Designing a minibinder against a SleB domain

The target is a cell wall hydrolase SleB domain-containing protein from Rhodospirillales. Its site combines a largely nonpolar helical surface with an acidic loop on one side and the start of the chain on another.

Target sequence: MHDHPLSEQIDYLARTIYGEARGETDLGKQAVGWVVKNRANRGGWWGDDIVCVCVKPWQFSCWNENDPNRDKLLQVTLDDEVFAKCYSAALLVILDHCPDASVGSTHYHTRSVSPDWAKNKTPVGQIGSHLFYNDIQ

Starting binder, 67 residues: LEEILDYYELATEEDLEEFEEFLDEMMYAVTKGFLNGFVSQKDFKENMEILLDIYDRKYEKYEEKQQ

This is the structural model for those sequences.
């Protein structure tokens, strides 16, 4: 048990998945959730737990004060079916109830972008609109 | 639910591990039921709120013992 209650860890991860992958399949949501968990397990500048990783500046833009979706991110509840699916994915990831579909990844990007860190790298997998990488420094 | 909270105060560490496994299995079953269409969204919300509240009270009791 880290610094946060289980309910808080699931809630922060679910909201991060909502901001990053709410339109993805259940597997795609799980893969994004696993990236967050993998970052937390590595610690360091990522952060030492899931909540810290989720809210660390510049990791996920959906948490930024000026992001146009921030109000929706903060207000959504389990009464929203899309959020309930994100919450389910978060729960499965945190409790280790699904395999790591990201295959140990700490990085991903949408197919529509070409980040410099991905240059000359082969993604370990593609799930939905995301390419995942487990070999980035 | 009151009886479950009293259990946390009296249980040994081994008993708490067994109870945690039970809660884990219950949360998994409810979640799979929701994703497979056997558990409504309303029931998913209500069950998760109860199960996570019980789980978090274990966390609070554990934190108190570590002081």
């Amino acid at each position: 048990m880290h610094d946060h209650p289980l309910s808080e860890q699931i809630d922060y991860l679910a909201r991060t998945i909502y901001g990053e992958a709410r339109g993805e399949t259940d597997l795609g949501k799980q893969a994004v959730g696993w990236v967050v968990k993998n970052r937390a397990n590595r610690g360091g500048w990522w952060g030492d737990d899931i909540v810290c990783v989720c809210v660390k500046p510049w990791q996920f833009s959906c948490w930024n004060e000026n992001d146009p979706n921030r109000d929706k991110l903060l207000q959504v509840t389990l009464d929203d079916e899309v959020f309930a699916k994100c919450y389910s994915a978060a729960l499965l990831v945190i409790l280790d109830h699904c395999p790591d579909a990201s295959v140990g990844s700490t990085h991903y990007h949408t197919r529509s972008v070409s980040p410099d860190w991905a240059k000359n790298k082969t993604p370990v997998g593609q799930i939905g609109s995301h390419l995942f990488y487990n070999d980035i420094q | 639910l009151e009886e479950i909270l009293d259990y946390y105060e009296l249980a040994t560490e081994e008993d708490l591990e067994e109870f945690e496994e039970f809660l884990d299995e219950m949360m998994y079953a409810v979640t799979k039921g929701f994703l497979n269409g056997f558990v409504s969204q309303k029931d998913f919300k209500e069950n998760m709120e109860i199960l996570l509240d019980i789980y978090d009270r274990k966390y609070e009791k554990y934190e108190e013992k570590q002081q």

Every structure and binding effect described here is predicted by computation, not measured. Substitutions are always in the binder, whose second and third helices face the target. Each variant is compared with the working design, the best so far, and is dropped unless it improves on it.

Is K45->Y likely to hurt the interaction? Yes, it is predicted to hurt badly. On the third helix, K45 rests against target L78 and D79 and forms a salt bridge with D79. Tyrosine keeps the packing but has no positive charge, which suggests that the charge matters.

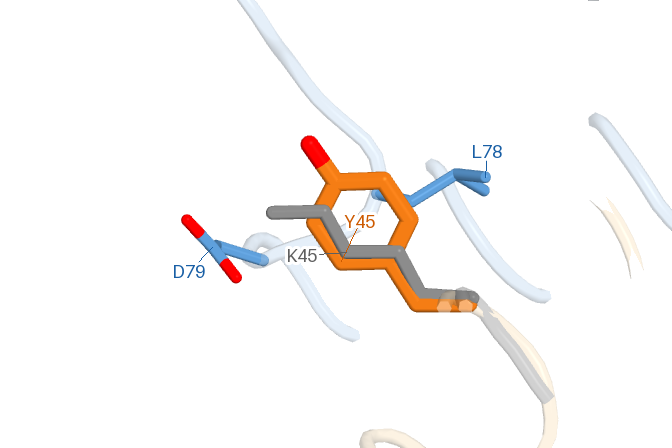
K45->Y beside target L78 and D79, with the old side chain gray, the new one orange and target residues blue. In every panel, a dashed line is a polar contact in that particular model; the text goes by what most predictions agree on, which may be fewer bonds.

Could L52->A boost binding? No, it likely reduces it. Farther along that helix, leucine fits against target L6, S7, I10 and Y87. Alanine only grazes S7, probably leaving too much of this patch uncovered.

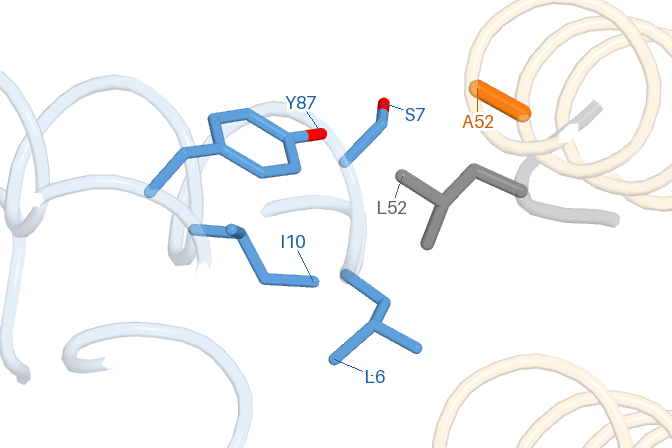
L52->A with target L6, S7, I10 and Y87.

True or false: T31->Q would cost some binding. True, and the predicted loss is large. T31, on the second helix, nestles against target S88, L91 and L92. The variant has no reliable modelled pose, but a longer polar side chain may fit poorly there.

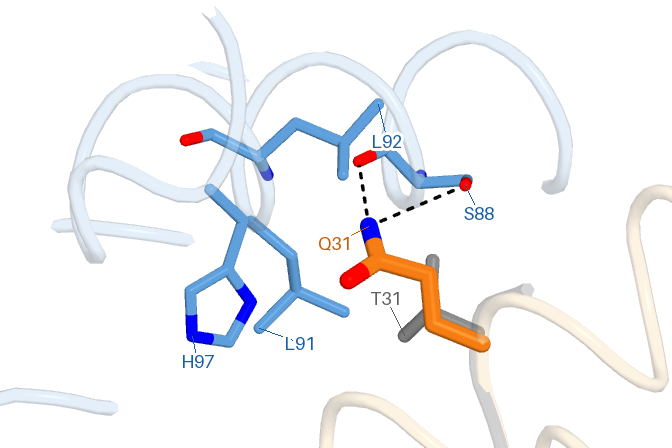
T31->Q with target S88, L91, L92 and H97.

Is D24->S better, worse or the same for binding? About the same, by prediction. Both side chains hydrogen-bond to target H97 from the second helix, so the negative charge seems dispensable. The working design keeps D24.

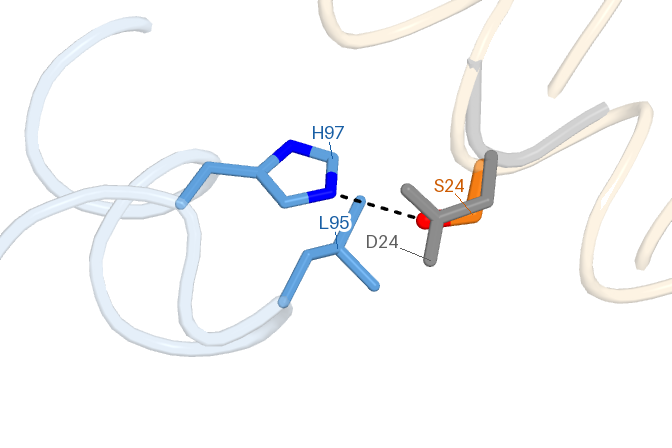
D24->S near target L95 and H97.

What would you expect Y28->Q, T31->S, L35->F and F44->G together to do to binding? Probably weaken it greatly. The original residues cover target A84, Y87, S88, L91, L92 and H97. Removing aromatic rings plausibly strips away packing, but no dependable pose emerges and no single substitution can be blamed.

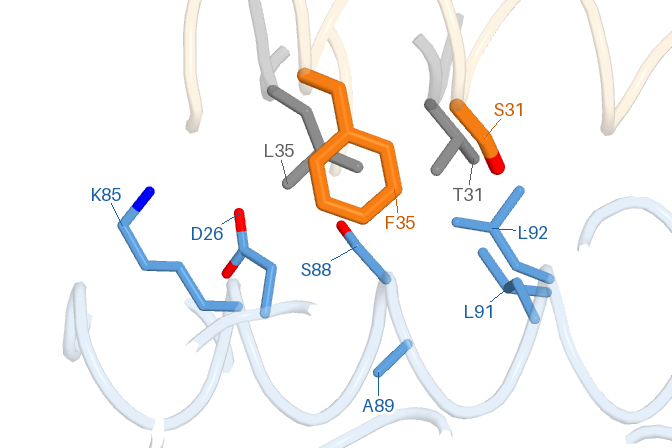
L35->F and T31->S near target K85, S88, L91 and L92.

How would L52->I, D56->F, Y59->M and E63->R affect complex formation? It is predicted to be strongly disfavoured. Phenylalanine cannot reproduce D56's hydrogen bonds to target S7 and the L6 and S7 backbone, nor methionine Y59's to the target H2 backbone. These losses may contribute, though the new pose is uncertain.

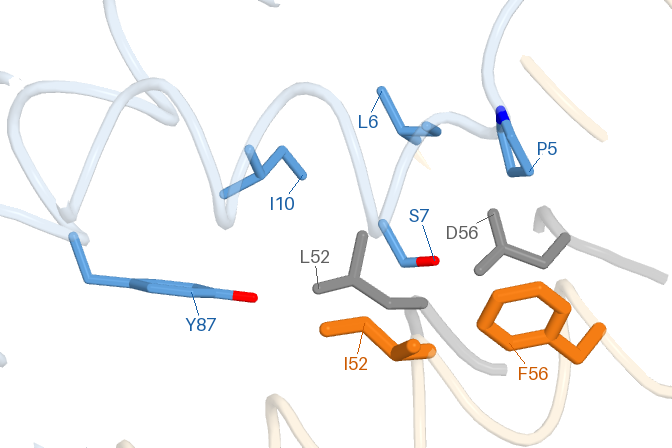
L52->I and D56->F with target P5, L6, S7, I10 and Y87.

Are M27->R, Y28->Q, F34->Y and L52->W likely to hurt the interaction? Yes, severely, according to the prediction. R27 loses methionine's packing on target L6 and L95, and Q28 loses tyrosine's on L92. Y34 keeps its contacts and W52 hydrogen-bonds to target Y87, but the thinner cover over the leucines may outweigh that.

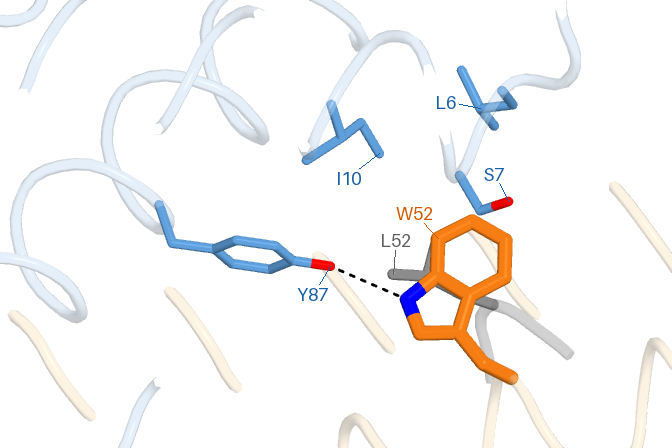
L52->W with target L6, S7, I10 and Y87.

Could K45->I boost binding? No, binding likely falls. Isoleucine still touches target L78 but loses D79 altogether. As with tyrosine, the missing salt bridge is a plausible cause.

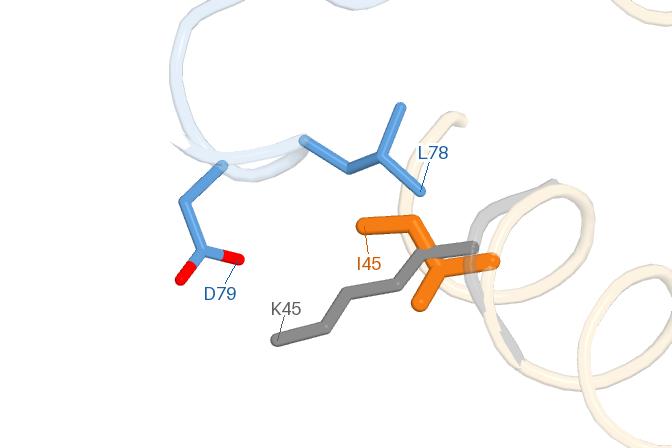
K45->I beside target L78 and D79.

True or false: Q41->L would cost some binding. False; it is predicted to gain, and L41 enters the working design. Near the start of the third helix, glutamine hydrogen-bonds to the backbone of target L78 and D79 and packs against E81. Leucine gives up those bonds and lies against D79 and E81, perhaps benefiting from their nonpolar stems.

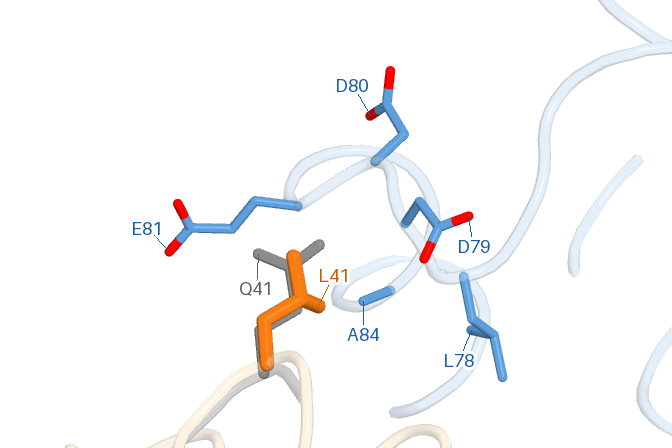
Q41->L with target L78, D79, D80, E81 and A84.

Is the variant with D6->E, D24->S, I50->A and L52->V better, worse or the same? Better, by prediction, and all four are carried forward. Binder positions 6 and 50 make no lasting target contact, and S24 keeps the hydrogen bond to target H97. Valine retains target L6 and S7 but loses I10 and Y87, while binder M48 picks up Y87. The contacts do not clearly explain the gain, and no one substitution earns the credit.

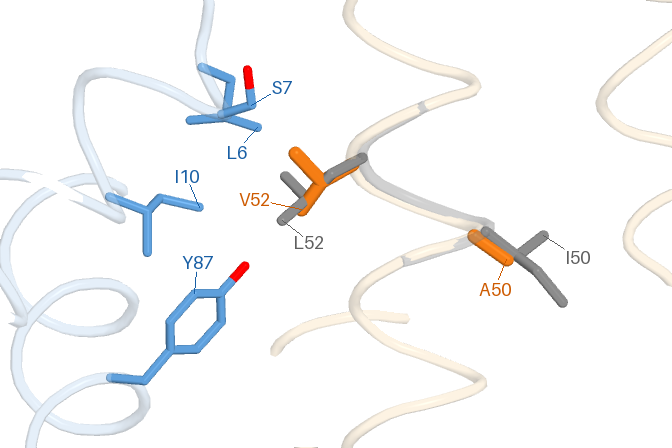
L52->V and I50->A, shown with target L6, S7, I10 and Y87.

What would you expect M27->V to do to binding? Probably weaken it. From the second helix, methionine spans target L6, L91 and L95. Valine keeps L91 and L95 but loses L6, and the binder shifts, suggesting that reach matters here.

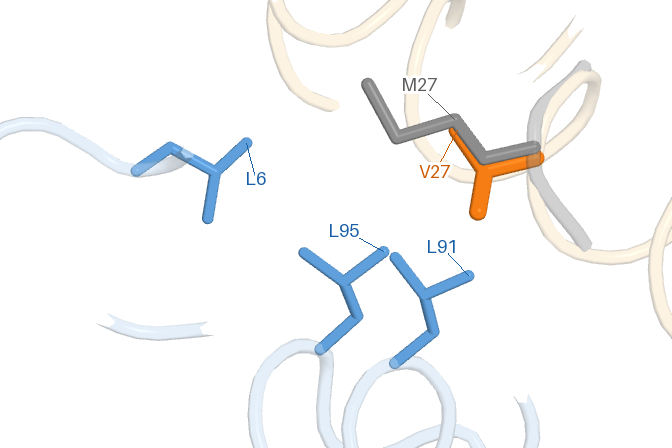
M27->V with target L6, L91 and L95.

How would F44->Y affect complex formation? It is predicted to be favoured, so Y44 joins the working design. This third-helix ring keeps target A84 but loses Y87. Elsewhere, binder E20 gains target L6, S24 trades its H97 bond for packing on L95, and M27 moves from L6 to I10. The new hydroxyl has no evident partner, so the benefit may lie in this resettling.

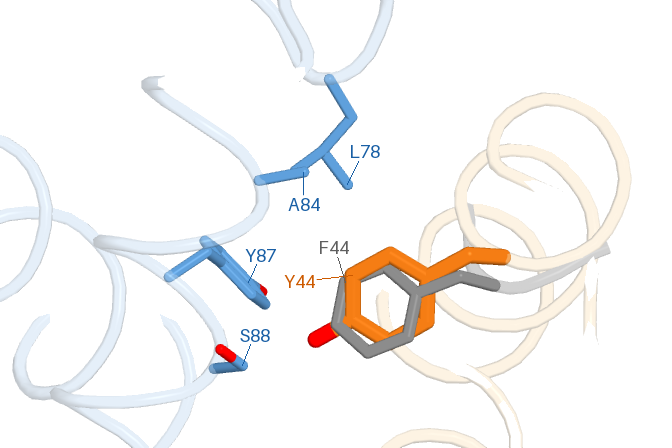
F44->Y with target L78, A84, Y87 and S88.

Are L23->K, F34->I, Y44->F and E49->K likely to hurt the interaction? Yes, the predicted harm is large. The variant removes F34's ring from target A84 and K85, undoes the favourable tyrosine, and adds positive charges at the margins, near target L6 and L78. Without a trustworthy pose, the cause stays open.

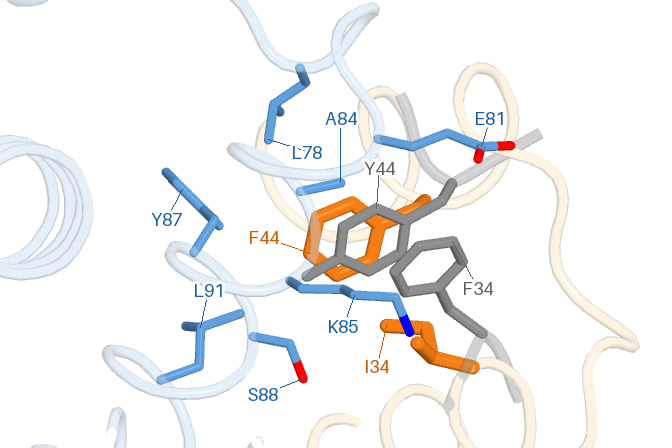
Y44->F and F34->I near target A84, K85, Y87 and S88.

Could E17->D, Y28->F, Y44->I and V52->L boost binding? No, they likely reduce it sharply. F28 preserves the contacts with target L92 and H97, D17 only brushes H2, and L52 packs on S7. I44 loses target A84 and scarcely reaches S88, making the missing ring one suspect among the four substitutions.

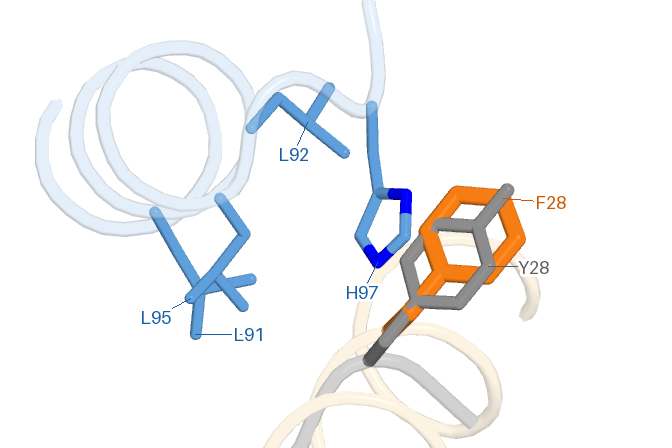
Y28->F with target L91, L92, L95 and H97.

True or false: Y55->D would cost some binding. True, a loss is predicted. On the third helix, Y55 now covers target P5, L6 and S7 and hydrogen-bonds to the L6 backbone. Aspartate keeps only the packing on L6, and is probably too short and polar to replace the ring.

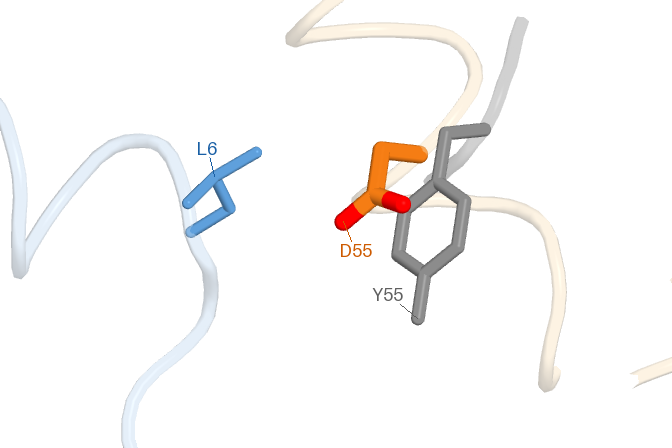
Y55->D near target L6, with the old binder overlaid on the new pose.

Is the variant with L16->F, E20->D, Y44->E and K45->L better, worse or the same? Far worse, by prediction. F16 has no stable target contact, and the shorter D20 loses glutamate's hydrogen bond to target H2 and packing on L6. The binder shifts, with E44 bonding to target S88 and L45 lying on A84 and S88. The lost D79 salt bridge probably adds to the damage.

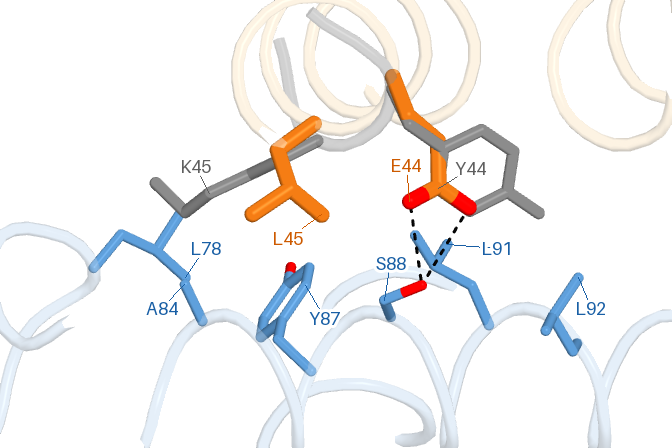
K45->L and Y44->E near target L78, A84, Y87 and S88, with the old binder overlaid on the new pose.

What would you expect S24->R to do to binding? Probably weaken it. Arginine packs on target L95 as serine does, while binder E20 loses target L6. Since aspartate and serine fare alike, bulk or positive charge may be the problem, though the contacts say little.

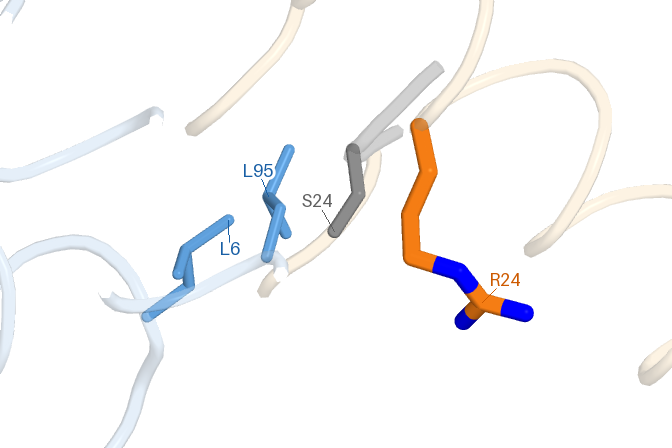
S24->R with target L6 and L95.

How would L41->E affect complex formation? It is predicted to be strongly disfavoured. Glutamate keeps leucine's packing on target E81 and adds a hydrogen bond to its backbone, but brings like charges close together. Repulsion would explain why it fares poorly where neutral glutamine and leucine are tolerated.

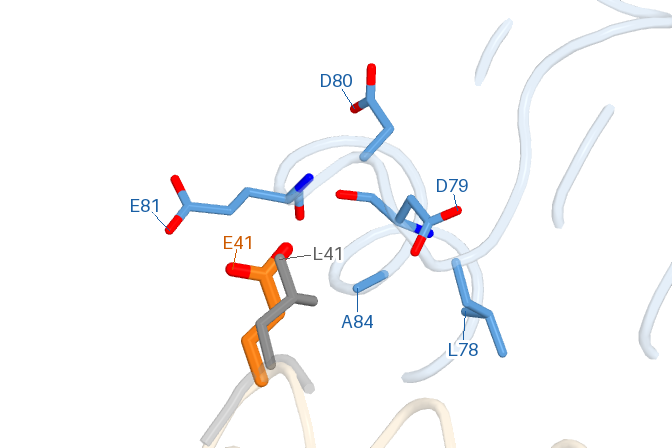
L41->E with target L78, D79, D80, E81 and A84.

Are E13->S, L35->E, E49->L and Y55->R likely to hurt the interaction? Yes, a steep drop is predicted. S13 makes no persistent target contact, and L49 packs on target L78. E35 exchanges leucine's packing on target K85 and S88 for a negative charge near D26, while R55 retains only L6. Repulsion and lost packing may both contribute.

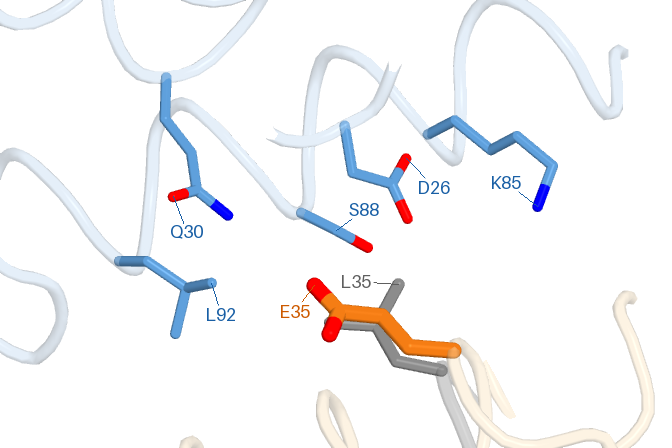
L35->E with target D26, Q30, K85, S88 and L92.

The best design overall is the working design after F44->Y, which carries D6->E, D24->S, Q41->L, F44->Y, I50->A and L52->V. It is predicted to bind far better than the start, with a confidently modelled interface.

Final binder: LEEILEYYELATEEDLEEFEEFLSEMMYAVTKGFLNGFVSLKDYKENMEALVDIYDRKYEKYEEKQQ

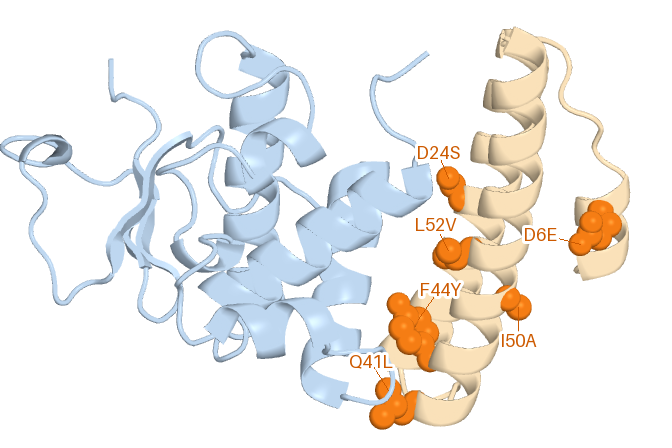
The final complex, with the target pale blue, the binder pale orange and side chains that differ from the start as orange spheres.

The predictions favour a binder that covers the target's helical surface with long methionine at 27, compact threonine at 31 and tyrosine at 44. Binder Y28, F34, L35 and M48 complete that cover, though none is tested alone. Beside the acidic loop, they favour leucine at 41 and lysine at 45, paired with target D79. Near the start of the target chain, they favour tyrosine at 55, with binder E20 and D56 supplying hydrogen bonds to target H2 and S7. A small residue suits position 24, and valine at 52 is accepted in combination, whereas alanine alone is unfavourable.

They argue against removing the charge at 45, shortening 27, putting glutamine at 31 or arginine at 24, and giving up the ring at 55 or, less certainly, 44. They also discourage acidic side chains facing the target's own, clearly at 41 and possibly at 35.